The target was a DUF2778 domain-containing protein from Pseudomonadota.

Target sequence: MYYKNMGADLGFNILEQTLNGEIDGVSISAHAVSGGRAGSKAPGAENPILANNPYLTSVKKQGKRAGGPLIMGLYTLRTHEKRANWIRLIPYADNRMRGRAGFAIHGRGARGSDGCIVPTDFNVVKLLHSLVASREASGAAAPILAVYAVGDFDVLDRRLAEWSATA

Starting binder sequence: SLEALLYIRRKYREVMSGELPSIELQNIYYEVMEEIRKEKKSNEEIIELFKELFREAASEVKFSEEERKKIEEFLSLL

Predicted structure:
Amino acid sequence: MYYKNMGADLGFNILEQTLNGEIDGVSISAHAVSGGRAGSKAPGAENPILANNPYLTSVKKQGKRAGGPLIMGLYTLRTHEKRANWIRLIPYADNRMRGRAGFAIHGRGARGSDGCIVPTDFNVVKLLHSLVASREASGAAAPILAVYAVGDFDVLDRRLAEWSATA
Amino acid sequence: SLEALLYIRRKYREVMSGELPSIELQNIYYEVMEEIRKEKKSNEEIIELFKELFREAASEVKFSEEERKKIEEFLSLL
């Protein structure tokens, strides 16, 4: 478990599109997508060139840095003051965010996200919200999420080629 | 150019395929790759720019002794 070695409770592996971990004895294992809103060709689908491609973290296809996956790094998880089922991702201070901000785990991504992590099963979002809220209510430390891109280098090579073609 | 990007990626893969890189190293690698993509320079100049930017970014992070050795190995192959 790569994320455990990083001191995290959850891991989001960009390449495998998996959100995995454990909070207070509750296991998480879910498919999730990060990015892909910019240039999406179908309602309810992310742009397959942009989504989950670690080489596309600063692409400004629509005049903003949105479009690619969440930047690799460590984040703490917090509830949102006003939005139910919206889990804020607070980057560690030394995480190089490249001017991108305002990330969360949430549902209802019609055409992907601008970098937020969107589990395909909304029940995962509700579960995470309840677990994070429980930590806040008890004064326990916020859960930690590691975001990373490890796995098959052949997949990474394909992503680099796709990224190069977007120039 | 694409050739320089692919060359850098091959050397990164060569060093990082065994023992997985830290998240901080991954963050820096992808950031610098994205930065050099913008440049209109010769392949040699792109590779030298990558090394310069990578060293600069890496100097801001406290890596373990083991990972510092991996970083120097990677840069020496370029």

All structures and binding effects described here were computed, and none was measured.

## Design 1: L5M and Y30I

Incorporating L5M and Y30I was predicted to reduce affinity sharply. In the parent, binder Leu5 lay against target Trp163, and binder Tyr30 against target Pro54, Tyr55 and Met72. The mutant could not be placed reliably. Isoleucine may have covered that patch less well than an aromatic ring, although neither mutation was tested alone.

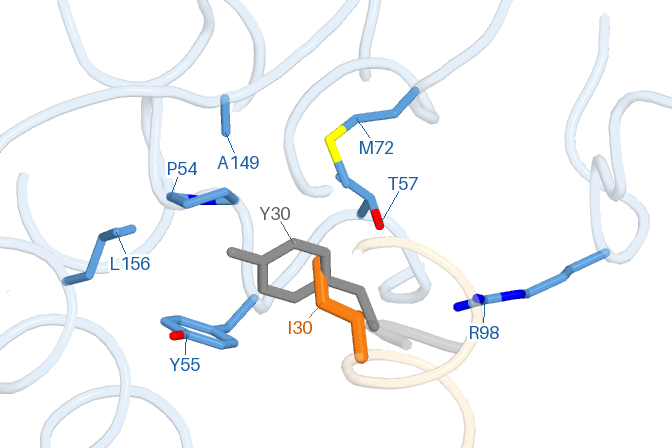
Y30I near target Pro54, Tyr55 and Met72, with the old side chain gray, the new one orange and target residues blue. Here and below, any dashes link polar atoms that lie close in one sampled model; the text counts only contacts that most of the models share.

## Design 2: Y29R and A57Q

After Y29R and A57Q, the predicted affinity was lower. Binder Tyr29 had packed against and hydrogen-bonded to target Tyr55, which arginine only grazed. Binder Gln57 gained a hydrogen bond to target Arg96, apparently too little to offset the lost ring and the broken salt bridge between binder Arg13 and target Asp157.

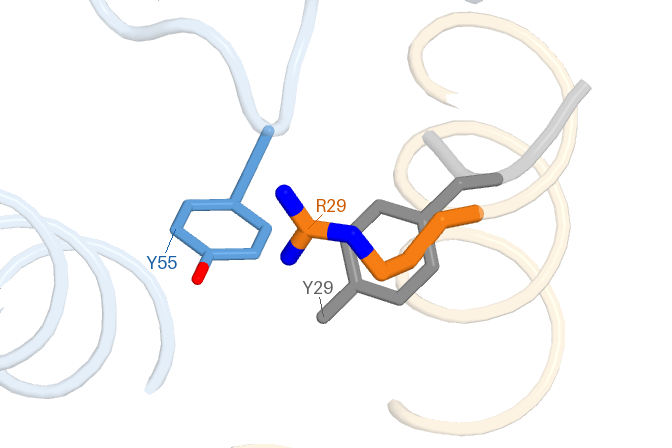
Y29R beside target Tyr55.

## Design 3: Q26K and E34I

The complex bearing Q26K and E34I was expected to be far looser than the parent's. Binder Gln26 had hydrogen-bonded to target Tyr2 and the Ala149 backbone, while binder Glu34 engaged target Ser58 and Arg98. No dependable arrangement emerged for the mutant, leaving the damage from each mutation unresolved.

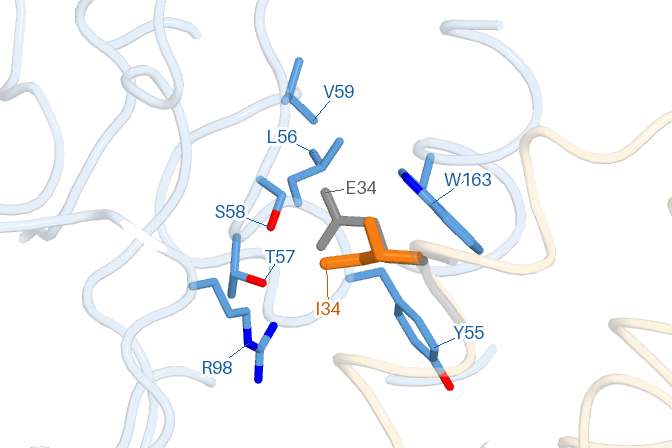
E34I overlaid on the parent's pose, near target Ser58, Arg98 and Trp163.

## Design 4: I36V and E52K

Introducing I36V and E52K was predicted to boost affinity, and this design became the parent. Neither position made steady contact with the target before or after. Binder Met33 gained packing against target Trp163, perhaps through a small adjustment of the helices, but any such effect was indirect.

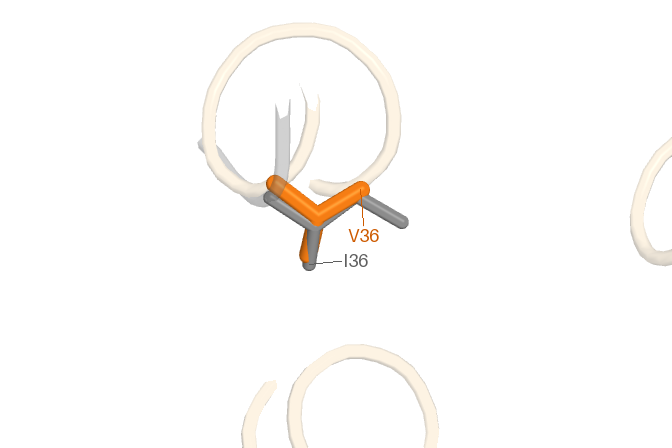
I36V, with no target residue close enough to be drawn.

## Design 5: L6Y and I28F

With L6Y and I28F, the computed affinity was much lower. Binder Tyr6 met target Leu160 as leucine had, and binder position 28 stayed at the fringe of target Arg96. However, binder Asn27 lost hydrogen bonds to target Arg96 and Arg98, and binder Ile23 left target Gly73, suggesting that added bulk disturbed the seating of helix 2.

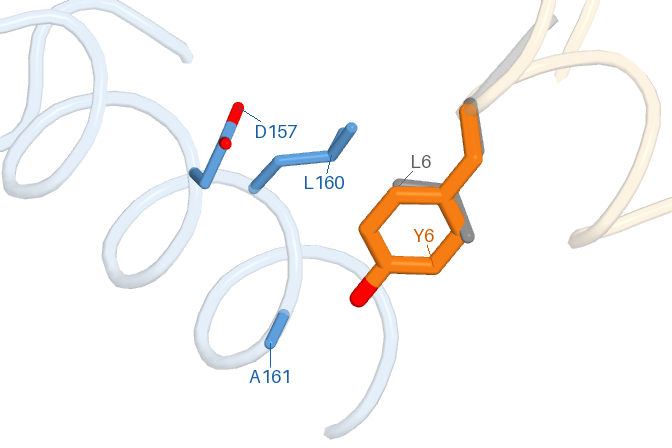
L6Y near target Asp157, Leu160 and Ala161.

## Design 6: L6F and E34A

The complex carrying L6F and E34A was predicted to be about as tight as the parent's, and the parent was kept. Binder Phe6 retained target Leu160 and also reached Ala161. Alanine at binder position 34 gave up hydrogen bonds to target Thr57 and Ser58 and a salt bridge to Arg98. Either those bonds were worth little, as is common where water competes, or the phenylalanine compensated.

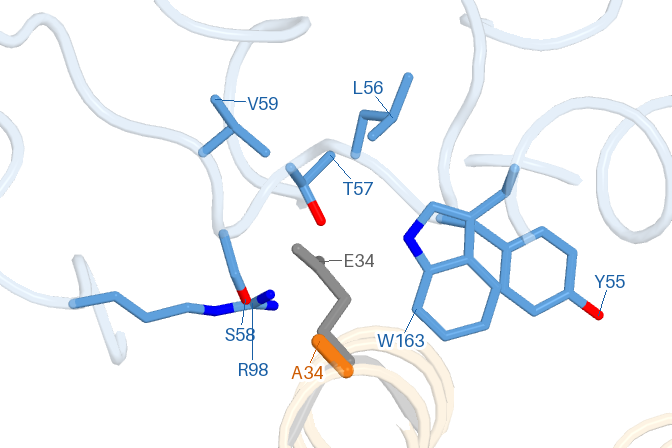
E34A near target Thr57, Ser58, Arg98 and Trp163.

## Design 7: I23D and Y30L

Incorporating I23D and Y30L was expected to reduce affinity greatly. Binder Ile23 had nestled among target Tyr2, Met6, Met72, Gly73 and Ala146, a largely nonpolar site where burying a carboxylate should be costly. Y30L also removed the ring lying against target Pro54 and Tyr55. Either could explain why no reliable complex was obtained.

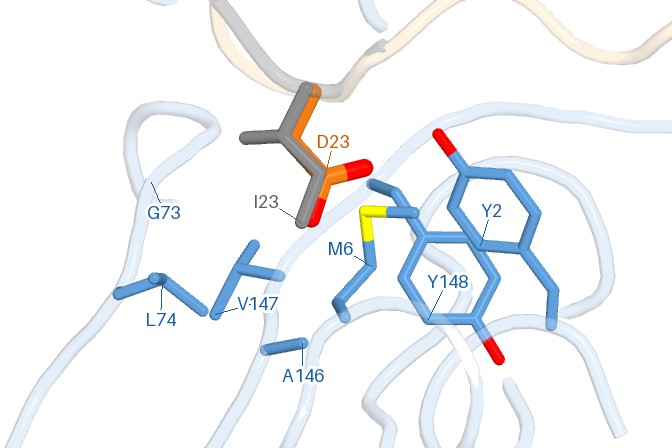
I23D overlaid on the parent's pose, among target Tyr2, Met6, Gly73 and Ala146.

## Design 8: M16Y and A57V

After M16Y and A57V, the predicted affinity was higher, and both were carried forward. Binder Val57 packed against target Arg96, which alanine had scarcely reached. Binder position 16 lost its marginal contact with target Phe153, while binder Tyr12 gained packing there. Better nonpolar contact at either site may have contributed.

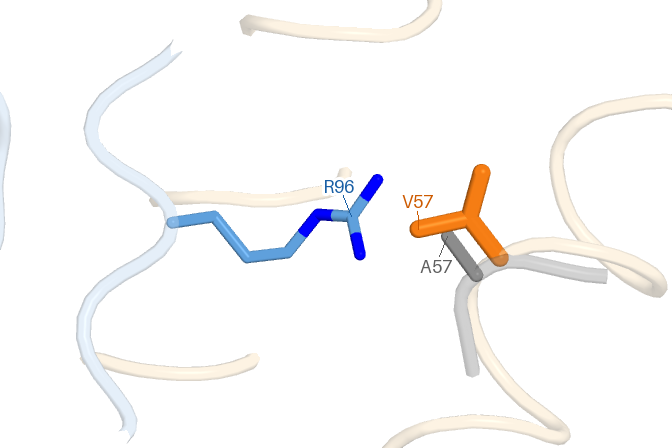
A57V beside target Arg96.

## Design 9: Y30R and R37L

The modelled complex with Y30R and R37L was likely far looser than the parent's, and its geometry was uncertain. Y30R put a charge where the ring had met target Pro54, Tyr55 and Met72. R37L removed a side chain that hydrogen-bonded to target Thr166 and the Trp163 backbone. Both changes were plausibly harmful.

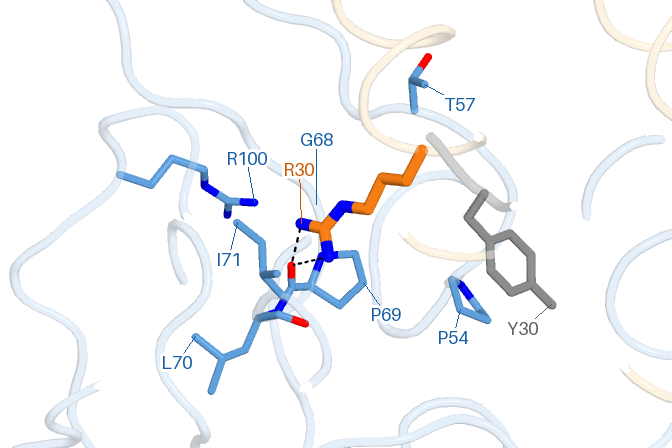
Y30R with target Pro54, Thr57, Ile71 and Arg100.

## Design 10: S22V and R37L

Introducing S22V and R37L was predicted to weaken binding markedly. Binder position 22 only brushed target Tyr2 in either form. Binder Leu37 packed against target Trp163 and Ser164 but could not replace the arginine's hydrogen bonds. Binder helix 1 also lost contacts with target Leu160 and Trp163, so those bonds may have helped to align the partners.

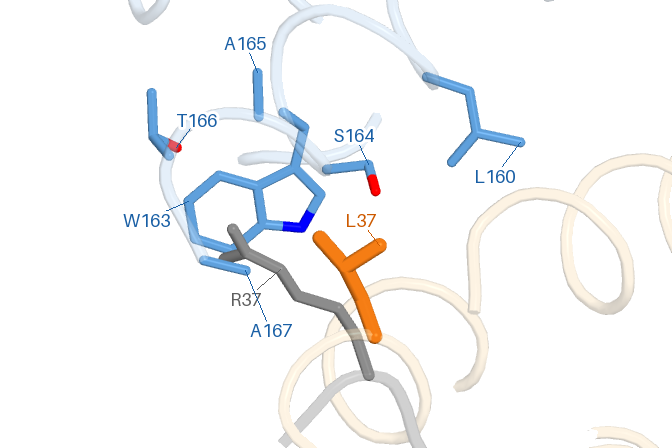
R37L near target Trp163, Ser164 and Thr166.

## Design 11: E24M and V57A

Following E24M and V57A, the computed affinity was much lower. Binder position 24 had no persistent target contact in either form, while alanine at 57 lost the packing against target Arg96. Binder Gln26 also lost its hydrogen bond to target Tyr2. This fitted a useful role for valine, without excluding an indirect cost of E24M.

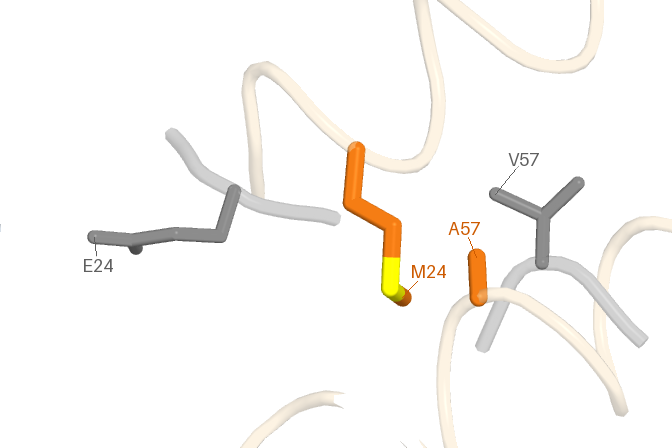
V57A and E24M, with the parent overlaid on the new pose and no target residue near enough to draw.

## Design 12: L2Y and E60N

The binder bearing L2Y and E60N was expected to form a far looser complex. Binder Leu2 had rested on target Ser164, and binder Glu60 had formed a salt bridge with target Arg96. Neutral asparagine could not preserve that charge pairing, but without a trustworthy mutant structure, a poor fit of tyrosine remained equally possible.

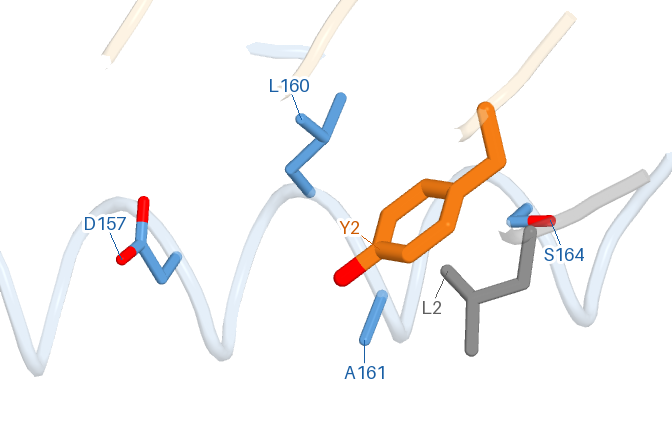
L2Y near target Leu160, Ala161 and Ser164.

## Design 13: Q26M and E31D

Incorporating Q26M and E31D was predicted to cut affinity substantially. Binder Met26 packed against target Tyr2, Met72 and Tyr148 but lacked glutamine's hydrogen bonds. Binder Asp31 kept the salt bridge to target Arg96 and added one to Arg98, while binder Glu60 lost its own. The new contacts apparently did not repay those surrendered.

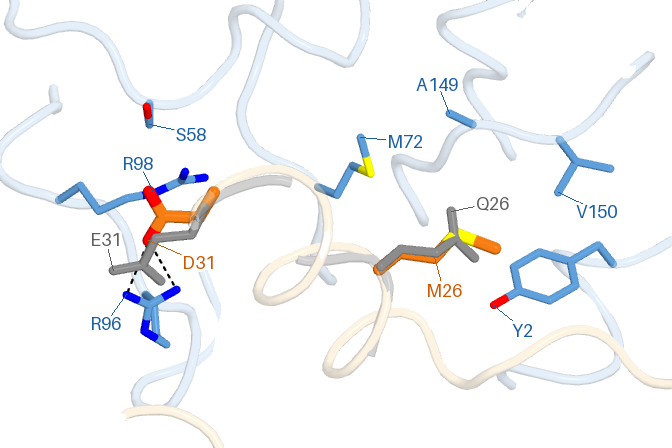
Q26M and E31D with target Tyr2, Met72, Arg96, Arg98 and Ala149.

## Design 14: L5F and Q26H

After L5F and Q26H, the modelled affinity was far lower. Binder Phe5 reached target Leu160 as well as Trp163. Binder His26 kept the hydrogen bond to the target Ala149 backbone but not that to Tyr2, and binder Arg13 lost its salt bridge to target Asp154. Histidine may have been unable to match glutamine's bonding geometry, although its effect was not isolated.

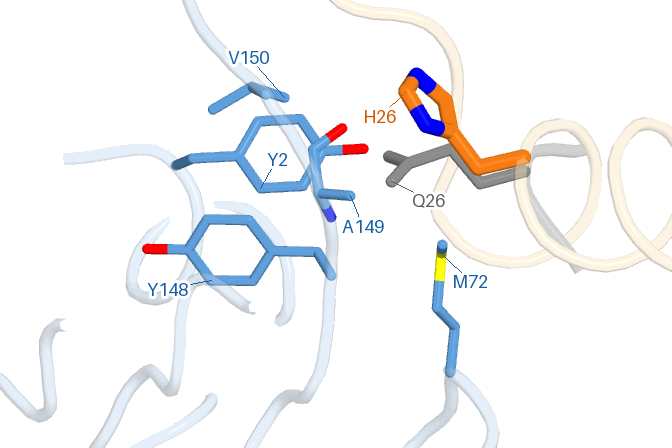
Q26H near target Tyr2, Met72 and Ala149.

## Design 15: L6A and E34Q

The complex with L6A and E34Q was predicted to bind about as tightly as the parent's, and neither mutation was retained. Binder Ala6 lost most of the contact with target Leu160. Binder Gln34 preserved hydrogen bonds to target Thr57 and Ser58 and gained packing on Trp163, but lost the Arg98 salt bridge. Neither bulk at position 6 nor charge at 34 seemed essential.

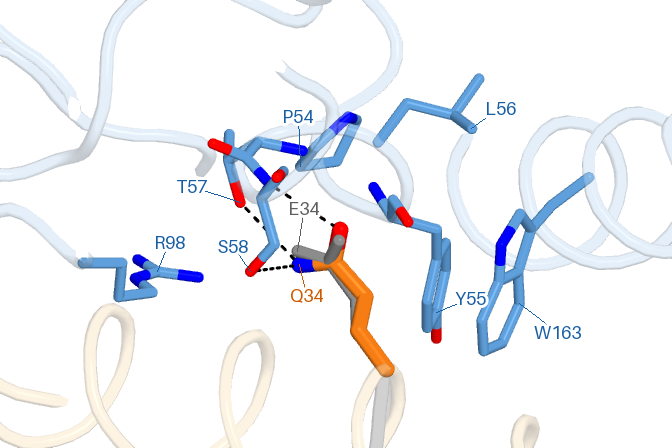
E34Q near target Thr57, Ser58, Arg98 and Trp163.

## Design 16: N27E and Y30L

Introducing N27E and Y30L was expected to reduce affinity severely. Binder Asn27 had hydrogen-bonded to target Arg98 and the backbones of Met72 and Arg96, a network probably ill suited to the longer glutamate, which lacks an amide donor. The ring of binder Tyr30 was also lost and, as in every design replacing it, no credible placement was found.

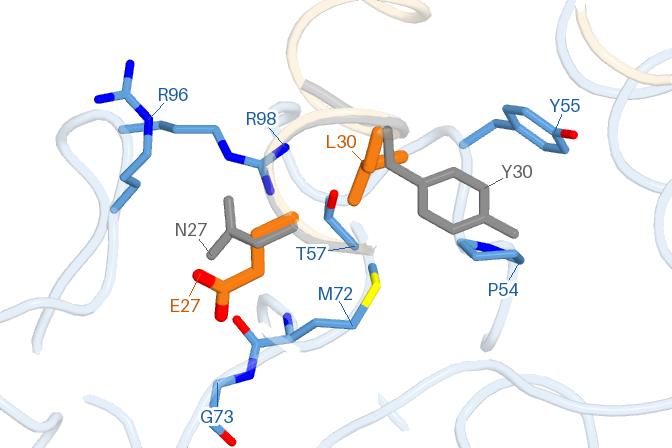
Y30L and N27E overlaid on the parent's pose, near target Pro54, Tyr55, Met72, Arg96 and Arg98.

## Design 17: L5Y and L6E

With L5Y and L6E, the predicted affinity was higher, and both were kept. Binder Tyr5 spanned target Leu160 and Trp163, where leucine had met only Trp163, and binder Glu6 maintained packing on target Leu160. Binder Glu34 gained a hydrogen bond to target Trp163. The broader ring may have helped, although phenylalanine had made the same contacts in the unfavorable design containing Q26H.

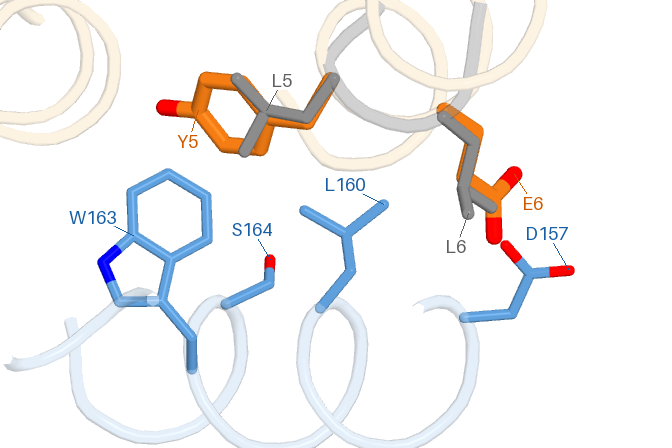
L5Y and L6E near target Asp157, Leu160 and Trp163.

## Requirements of the target

Design 17 was the best overall and was predicted to bind far better than the starting binder. It carried L5Y, L6E, M16Y, I36V, E52K and A57V.

Final binder sequence: SLEAYEYIRRKYREVYSGELPSIELQNIYYEVMEEVRKEKKSNEEIIELFKKLFREVASEVKFSEEERKKIEEFLSLL

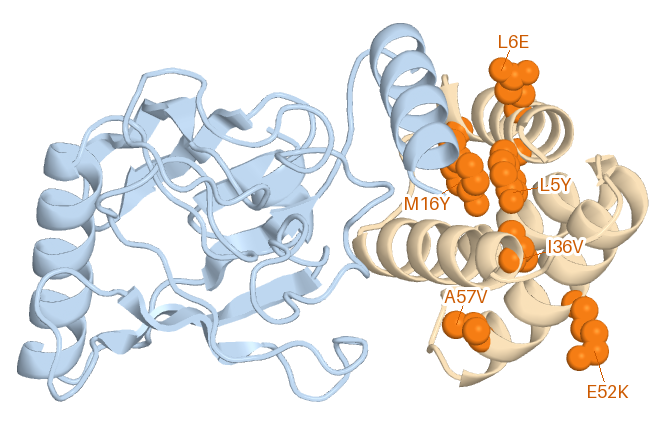
The final complex, with the target pale blue, the binder pale orange and side chains differing from the start as orange spheres.

Because mutations came in pairs, preferences at single positions remained inferences. The predictions favored preserving the binding face of helix 2: nonpolar Ile23 in the site around target Met6, aromatic Tyr29 and Tyr30 against target Tyr55, and the hydrogen-bonding side chains of binder Gln26, Asn27 and Arg37. Complementary charges flanked this core, with binder Arg9 and Arg13 facing the acidic patch of target Asp154 and Asp157, and binder Glu31 and Glu60 facing target Arg96.

Predicted gains came outside the core, in designs with tyrosine at binder position 5, valine at 57, or changes away from the interface, while positions 6 and 34 accepted varied chemistry. The predictions disfavored designs that put charge at binder positions 23, 26, 27, 29 or 30, removed the ring at 30, or traded hydrogen bonds at 26 or 37 for nonpolar packing.